# Editing a minibinder against a cyanobacterial CAP domain protein

The target is a CAP domain-containing protein from Cyanobacteriota, and the sequence used here may be just one domain of it.

Target sequence: MVRFISFARFAAFWVGGAGLLAIASCQEVTSEVLPQLRPAEQPEQSASPSESQPPSPYAELEQAVHTQINQYRAEQGLPPLELNAEMSEIARQHSQAMADGQASFSHDGFEQRGQAIARKIPFRTVAENLAFNQGFADPVTQAVEGWIDSPGHHANIKGNFDLTGIGVVKNEQGEYYLTQLFVKRLLPF

The site centers on a target helix that includes F110 through R119, a loop carrying P122, F123 and R124, and a strand from T125 to E128. The target's L186 and L187 add a hydrophobic patch, and its loops around C26 and H107 also contribute.

Starting binder, 91 residues: MTEREKELKELGKKLIKEYSEKNGVELISEEEFDRVFDEGPSSPEEAQELVYAAFIAIMALKDEISEKDTEDAIDFFVEWFFKNGGVELRQ

Here is the predicted structure of the unmutated complex.
């Protein structure tokens, strides 16, 4: 099989005041801001069974991304994406690693994220959109609008998918990292 | 393949056969499984059919095998699936 490669271009923007927006889709991106971070503070990591995950402190922002993406899809005549908690946890782990400086702002590890999803949700297609921004009053809207204005990211948002996962993390420098994963399920459930 | 990998391949094939017999369906024949696995899939659809059959059978029959064998078999077939071009990755 020939791997399909979406050509997406990294763009960094200065938008009003001190805002910086960077978006990435299917390409490694160059960012002038790669955080040197102490480990991000999570609400207490539970010692409970591995299937139990602590609530994300950014769950409202993750829901806002989902709502805006599905609103856009509806405007385009497309069916909504179902938000999947396991895919969101995988997306959040990548956003966390980028926010902590443990990973670059890039798609590095995307195949491994796909494999992690596939262990629970076999799929035929997986896609990923990344965003970074700082200094915006509404970091969610800035990320979603940036994705829509970028042909590669836009193609993923309009793609033939049925499930999505969204991870949003803010670090101590006020930098937001957003990861959205999309899959088209292989199985009917 | 390592000896463990050979065991997991044969476990998957056994579970597919057992599932098919119990439910009166044929997900994939033993001959087709061996051909696709040993010779490599001729198309993404062939890889998808094999891993689909393995996933259905493993999940349906996981109570008849150890938790470790379940996890290892899933990992093995997922890795095979990605290596053999059954999935489209879009970045």
């Amino acid at each position: 099989m020939v791997r399909f490669i979406s050509f997406a271009r990294f763009a960094a923007f200065w938008v009003g005041g001190a805002g910086l927006l960077a978006i990435a889709s299917c390409q490694e991106v160059t960012s002038e801001v790669l955080p040197q971070l102490r480990p991000a503070e999570q609400p207490e990591q539970s010692a409970s069974p591995s299937e139990s995950q602590p609530p994300s402190p950014y769950a409202e922002l993750e829901q806002a991304v989902h709502t805006q993406i599905n609103q856009y899809r509806a405007e385009q005549g497309l069916p909504p994406l179902e938000l999947n908690a396991e895919m969101s946890e995988i997306a959040r782990q990548h956003s966390q690693a980028m926010a902590d400086g443990q990973a670059s702002f890039s798609h590095d590890g995307f195949e491994q994220r796909g494999q992690a999803i596939a262990r629970k949700i076999p799929f035929r297609t997986v896609a990923e959109n990344l965003a970074f921004n700082q200094g915006f009053a509404d970091p969610v809207t800035q990320a979603v609008e940036g994705w829509i204005d970028s042909p590669g990211h836009h193609a993923n948002i309009k793609g033939n998918f049925d499930l999505t996962g969204i991870g949003v993390v803010k670090n101590e420098q006020g930098e937001y990292y957003l990861t959205q994963l999309f899959v088209k399920r292989l199985l009917p459930f | 393949m390592t000896e463990r990998e050979k065991e997991l391949k044969e476990l998957g094939k056994k579970l597919i056969k057992e599932y098919s017999e119990k439910n009166g369906v044929e997900l994939i024949s033993e001959e087709e499984f061996d051909r696709v696995f040993d010779e490599g899939p001729s198309s993404p659809e062939e890889a998808q059919e094999l891993v689909y059959a393995a996933f259905i059978a493993i999940m349906a029959l996981k109570d008849e095998i150890s938790e470790k064998d379940t996890e290892d078999a899933i990992d093995f077939f997922v890795e095979w699936f990605f290596k053999n071009g059954g999935v489209e990755l879009r970045q």

The binder's third and fourth helices rest on this site, and its C-terminal tail runs along the target strand. Every structure and every effect on binding described here comes from computation, with nothing measured at the bench. Each trial makes one edit to the working design, the best binder so far, and is judged against it.

## Trial 1: V87I

Binder V87 sits in the tail, against target F123. What does a slightly larger branched side chain do here?

Prediction: The variant scores below the working design, so valine stays. It cannot be placed reliably on the target, which leaves crowding by the extra carbon as only a guess.

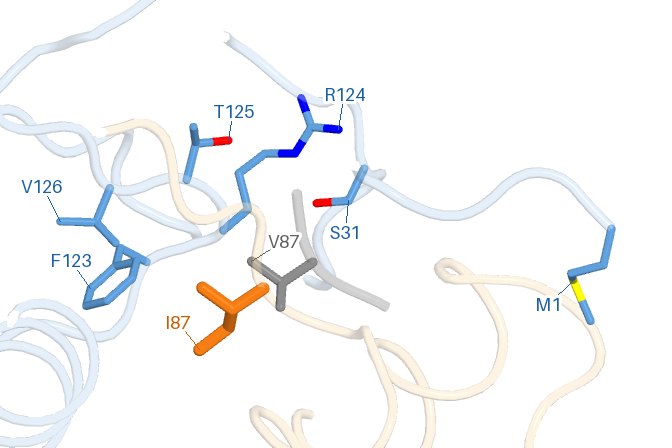
V87I near target F123 to V126, with the old side chain gray, the new one orange and target residues blue. Throughout, dashed lines are the polar contacts of just the one model drawn; some don't hold up in repeat predictions, and the text doesn't count them.

## Trial 2: Q48Y

On binder helix 3, Q48 hydrogen-bonds to target R124 and touches target L186. How does tyrosine compare?

Prediction: Computed binding goes down, and glutamine remains. No dependable bound structure emerges to show why.

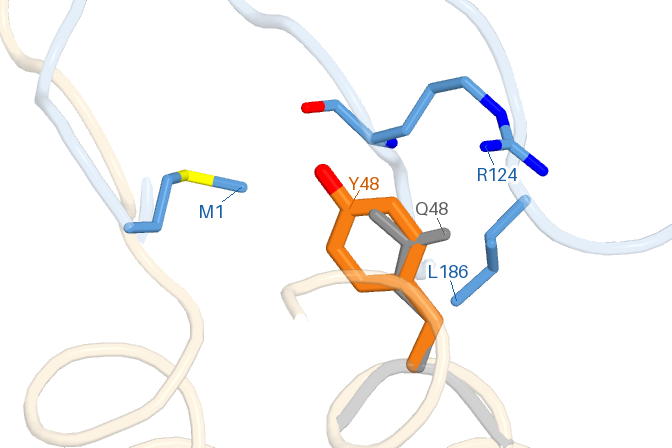
Q48Y overlaid on the earlier pose, beside target R124 and L186.

## Trial 3: F82I

Binder F82, on helix 4, nestles among target E111, G114, Q115, A118 and F123. What happens when isoleucine replaces the ring?

Prediction: This edit is expected to hurt and is dropped. The binder's placement becomes uncertain. Glycine leaves a hollow on a helix surface, and a flat ring may fill the one at target G114 better than a branched chain.

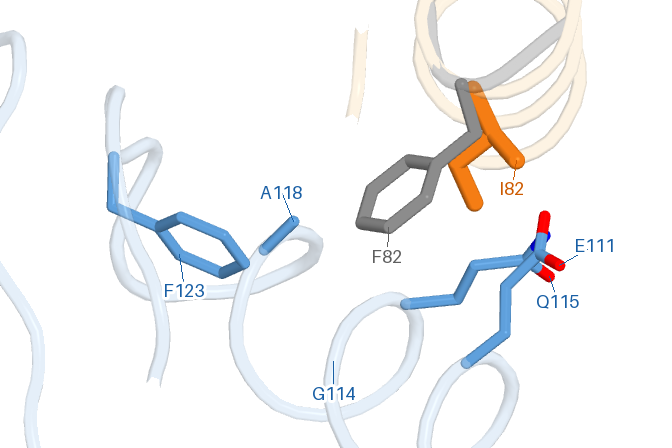
F82I overlaid on the earlier pose, among target E111, G114, Q115, A118 and F123.

## Trial 4: R90D

In the binder's tail, R90 forms backbone hydrogen bonds with target V126 and E128 and lies against target T125 and A127. How does a short, negative side chain fare?

Prediction: Predicted binding is weaker, so arginine stays. There is no trustworthy pose, but aspartate generally favors extended backbones less than arginine does, which could unsettle the strand pairing.

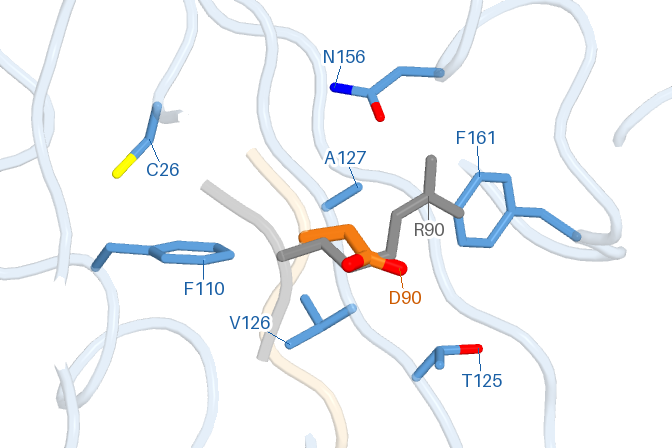
R90D with target T125, V126, A127, N156 and F161.

## Trial 5: Y52L

Binder Y52, on helix 3, leans on target L187. What follows from trading it for a smaller, purely hydrophobic residue?

Prediction: The modelled interface improves greatly, and Y52L enters the working design. L52 still meets target L187, while the binder shifts and its L89 reaches target F110. Leucine plausibly fits the hydrophobic patch more neatly than a bulky, polar-tipped ring, letting the rest of the binder settle.

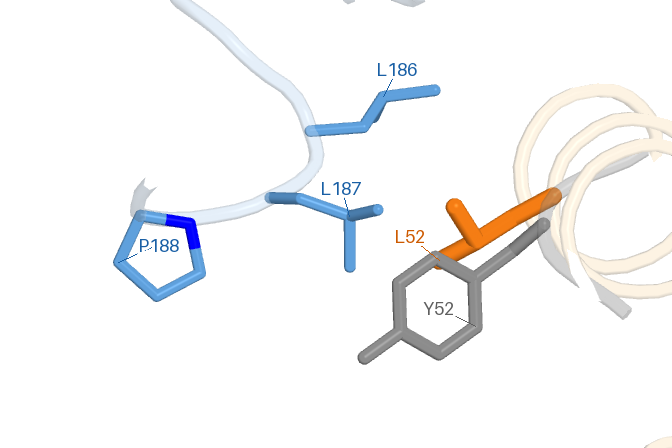
Y52L beside target L186, L187 and P188.

## Trial 6: R90T

Alongside its strand contacts, binder R90 now touches target F161 and hydrogen-bonds to target N156 and the backbone of target A155. What does threonine, a common strand residue, do here?

Prediction: Computed binding goes down sharply, and arginine is retained. The complex again cannot be modelled reliably. Since threonine suits strands, backbone preference alone seems insufficient: both replacements lack arginine's reach and positive charge.

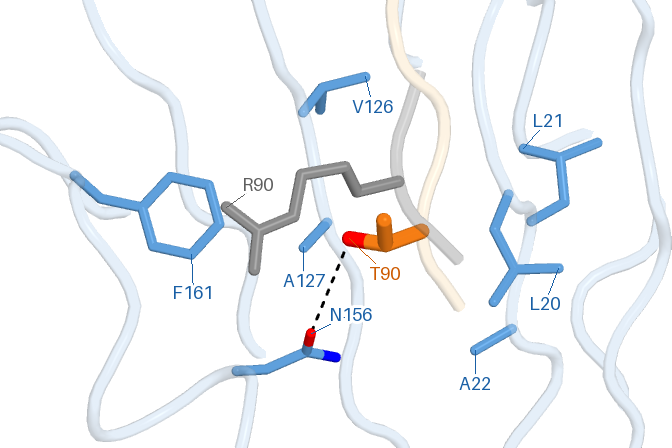
R90T with target V126, A127, N156 and F161.

## Trial 7: V87I

With L52 in place, binder V87 still rests on target F123. How does isoleucine fare in this setting?

Prediction: It scores far below the working design and is set aside, again without a credible pose. Both results suggest little tolerance for extra bulk here, though neither demonstrates a clash.

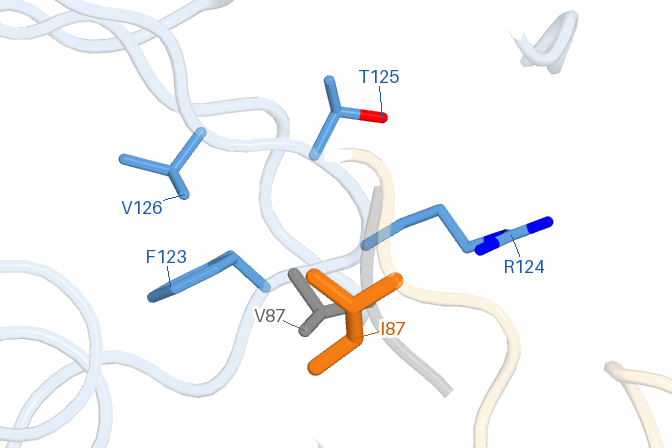
V87I beside target F123, R124, T125 and V126.

## Trial 8: Q91F

The binder's terminal Q91 touches target C26, H107 and F110, and its backbone hydrogen-bonds to the first two. What difference does an aromatic ring make?

Prediction: Predicted binding is about the same, so glutamine stays. In a shifted pose, F91 touches target H107 and F110 but loses both hydrogen bonds and the contact with target C26. Ring packing may roughly offset those losses.

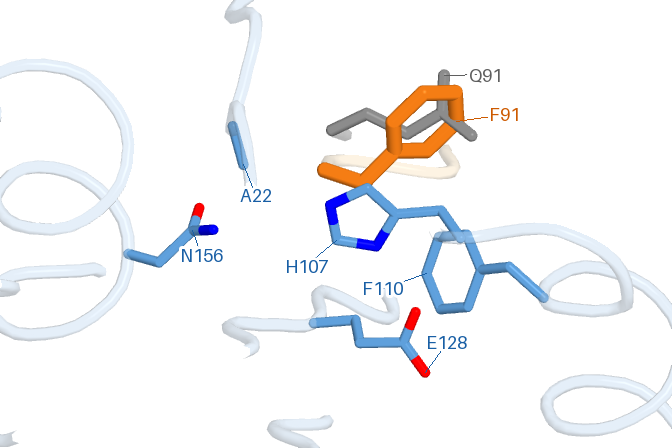
Q91F near target H107 and F110, with the old binder overlaid on the new pose.

## Trial 9: Q91R

Binder Q91 therefore keeps its contacts with target C26, H107 and F110. What about a long, positive side chain?

Prediction: The modelled interface deteriorates, and the edit is left out. The binder moves, with R91 keeping those neighbors and adding a backbone hydrogen bond to target Q27, while binder E88 gains a hydrogen bond to target T125. These contacts do not explain the decline.

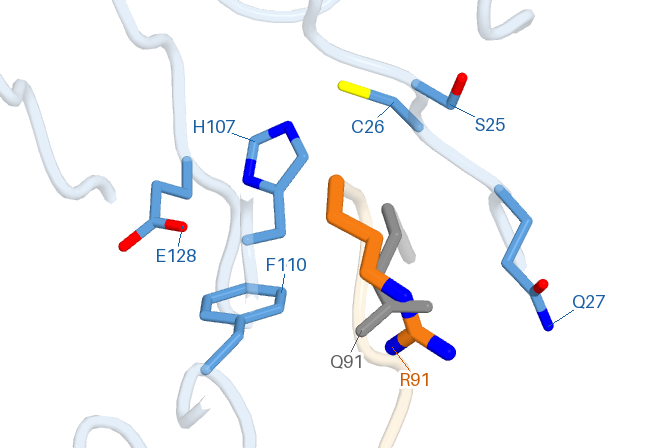
Q91R near target C26, Q27, H107 and F110, shown in the new pose.

## Trial 10: G12A

Binder G12 lies in helix 1 and has no consistent contact with the target. What does adding a methyl group do?

Prediction: Alanine is expected to hurt, so glycine remains. A12 makes no lasting target contact either, yet the pose changes. Alanine usually favors helices, but here it might disturb the binder's internal packing.

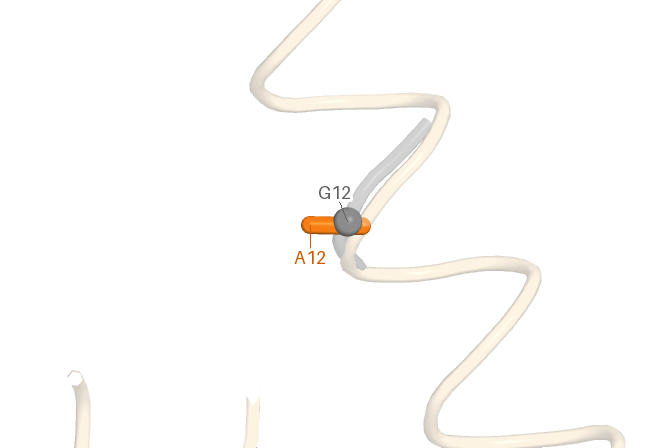
G12A in the new pose, with no target residue near enough to draw.

## Trial 11: F81Y

On binder helix 4, F81 only grazes target F123 and L186. What happens when its ring gains a hydroxyl?

Prediction: Computed binding goes up, and F81Y is carried forward. Y81 hydrogen-bonds to the backbone of target F123, while the pose adjusts and binder Q91 loses its hydrogen bond to target H107. The hydroxyl probably anchors a ring that was only loosely engaged.

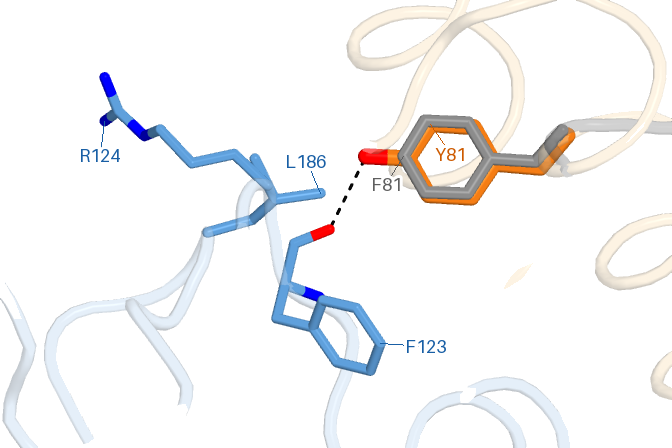
F81Y beside target F123, R124 and L186.

## Trial 12: G86W

Binder G86, in the loop after helix 4, just brushes target R124. How does tryptophan fare there?

Prediction: Predicted binding is much weaker, and glycine stays. W86 merely skims target T30. In the altered pose, binder R90 meets target E28, and binder E88 touches target T30 and nears the like-charged target E28. That repulsion, or the loss of glycine's flexibility, could be responsible.

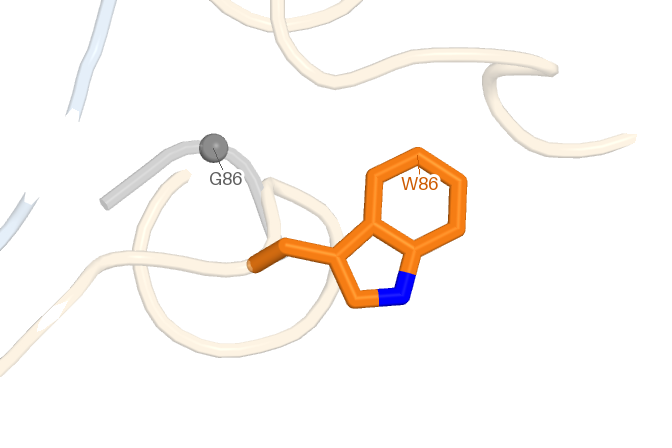
G86W in the new pose, with no target residue within drawing range.

## Trial 13: Q48E

Binder Q48 now touches only target L186, though the positive target R124 is nearby. What does a negative charge do?

Prediction: The variant scores below the working design and is not kept. The binder shifts, and E48 forms a salt bridge with target R124 while still touching target L186, so the contacts offer no clear explanation. Possibly the bridge does not repay the cost of stripping water from the charge.

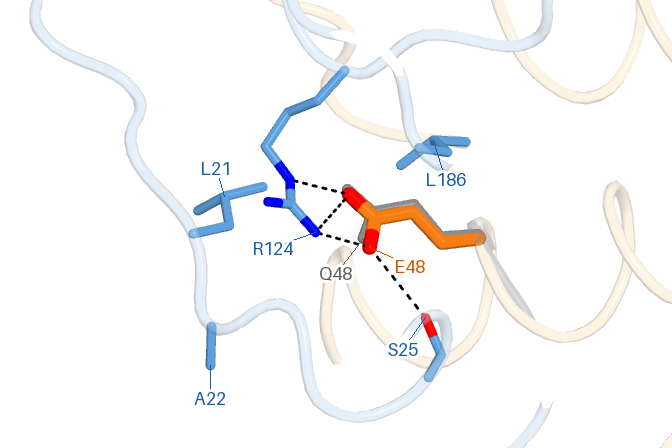
Q48E near target R124 and L186, shown in the new pose.

## Trial 14: V51F

On binder helix 3, V51 makes only glancing contact with target L186. What comes of a large aromatic side chain?

Prediction: Predicted binding is stronger, and V51F joins the working design. F51 settles against target P122, although the pose moves and binder L89 leaves target E111. Aromatic rings pack well on proline, and this one likely spans a gap that valine cannot.

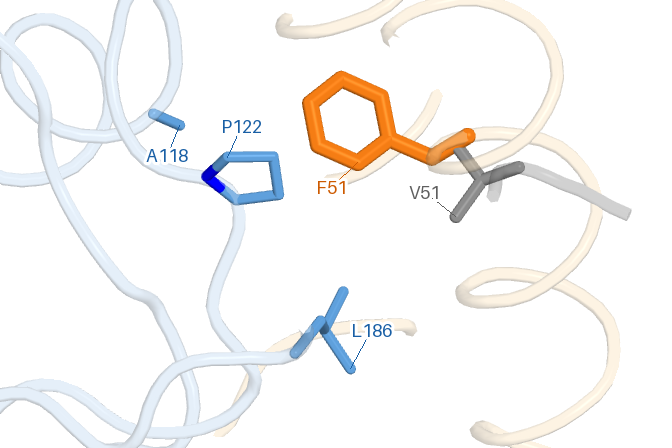
V51F with target A118, P122 and L186.

## Trial 15: F82V

Binder F82 still sits among target E111, G114, Q115, A118 and F123. How does compact valine compare?

Prediction: The modelled interface deteriorates markedly, so phenylalanine stays. V82 reaches only target E111 and Q115. As the binder shifts, its L89 regains target E111, but its D75 no longer packs against target R119. Valine appears too small to fill the hollow.

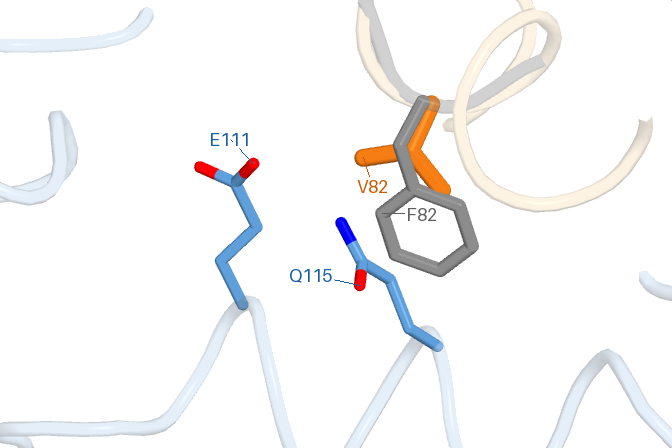
F82V beside target E111 and Q115, shown in the new pose.

## Trial 16: F82L

Binder F82 spans the target helix from E111 to A118 and reaches target F123. What does leucine, longer than valine, do in its place?

Prediction: Computed binding goes down steeply, and the edit is discarded. L82 touches only target Q115 and F123. The pose shifts, bringing binder Y81 onto target L186 and binder L89 onto target E111, while binder D75 loses its packing against target R119. All three aliphatic replacements fall short, suggesting that the ring's size and shape matter beyond hydrophobicity.

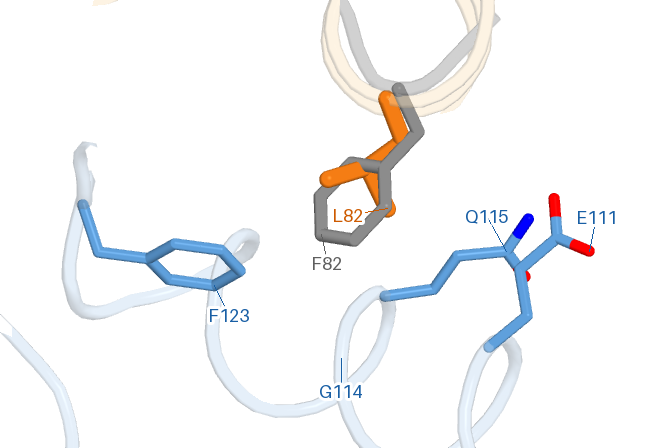
F82L with target E111, G114, Q115 and F123, shown in the new pose.

## The design with V51F, Y52L and F81Y

The best design overall carries these three edits. It scores far above the starting binder, and its interface is predicted with confidence.

Final sequence: MTEREKELKELGKKLIKEYSEKNGVELISEEEFDRVFDEGPSSPEEAQELFLAAFIAIMALKDEISEKDTEDAIDFFVEWYFKNGGVELRQ

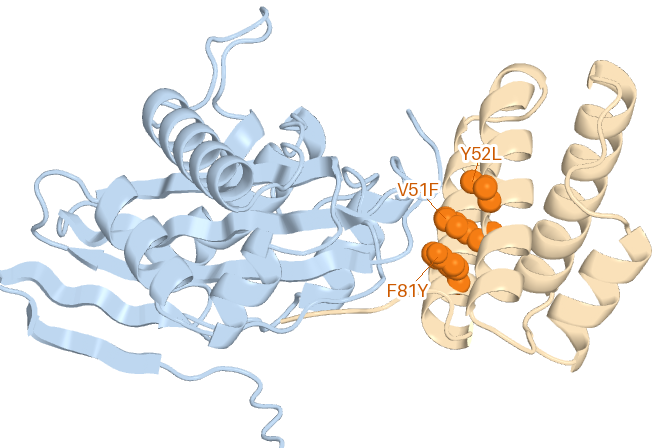
The whole complex, with the target pale blue, the binder pale orange and the side chains changed by V51F, Y52L and F81Y as orange spheres.

## What this target wants from a binder

On binder helix 3, the predictions favor hydrophobic side chains sized to their spots: an aromatic F51 on target P122, and a compact L52 between target P122 and L187. Binder F55 covers target R119, K120 and P122, while glutamine at 48, against target L186, is preferred to tyrosine or glutamate.

On helix 4, they favor phenylalanine at 82 over target G114, and tyrosine at 81 to hydrogen-bond with the backbone of target F123. Binder I74, D75 and V78 gather around target R119, with D75 forming a salt bridge, though these positions are untested.

In the tail, the modelled backbones of binder E88 and R90 pair with target R124, V126 and E128, and binder L89 rests on target F110 and V126. The predictions prefer valine at 87 and a long, positive arginine at 90, which ends up in a salt bridge with target E28. Position 91 tolerates phenylalanine, but arginine there is expected to hurt.

The predictions argue against aliphatic replacements at binder position 82, short side chains at 90, and added bulk at 12, 86 or 87. They also caution against trusting a new hydrogen bond or salt bridge alone, since either can appear while computed binding goes down.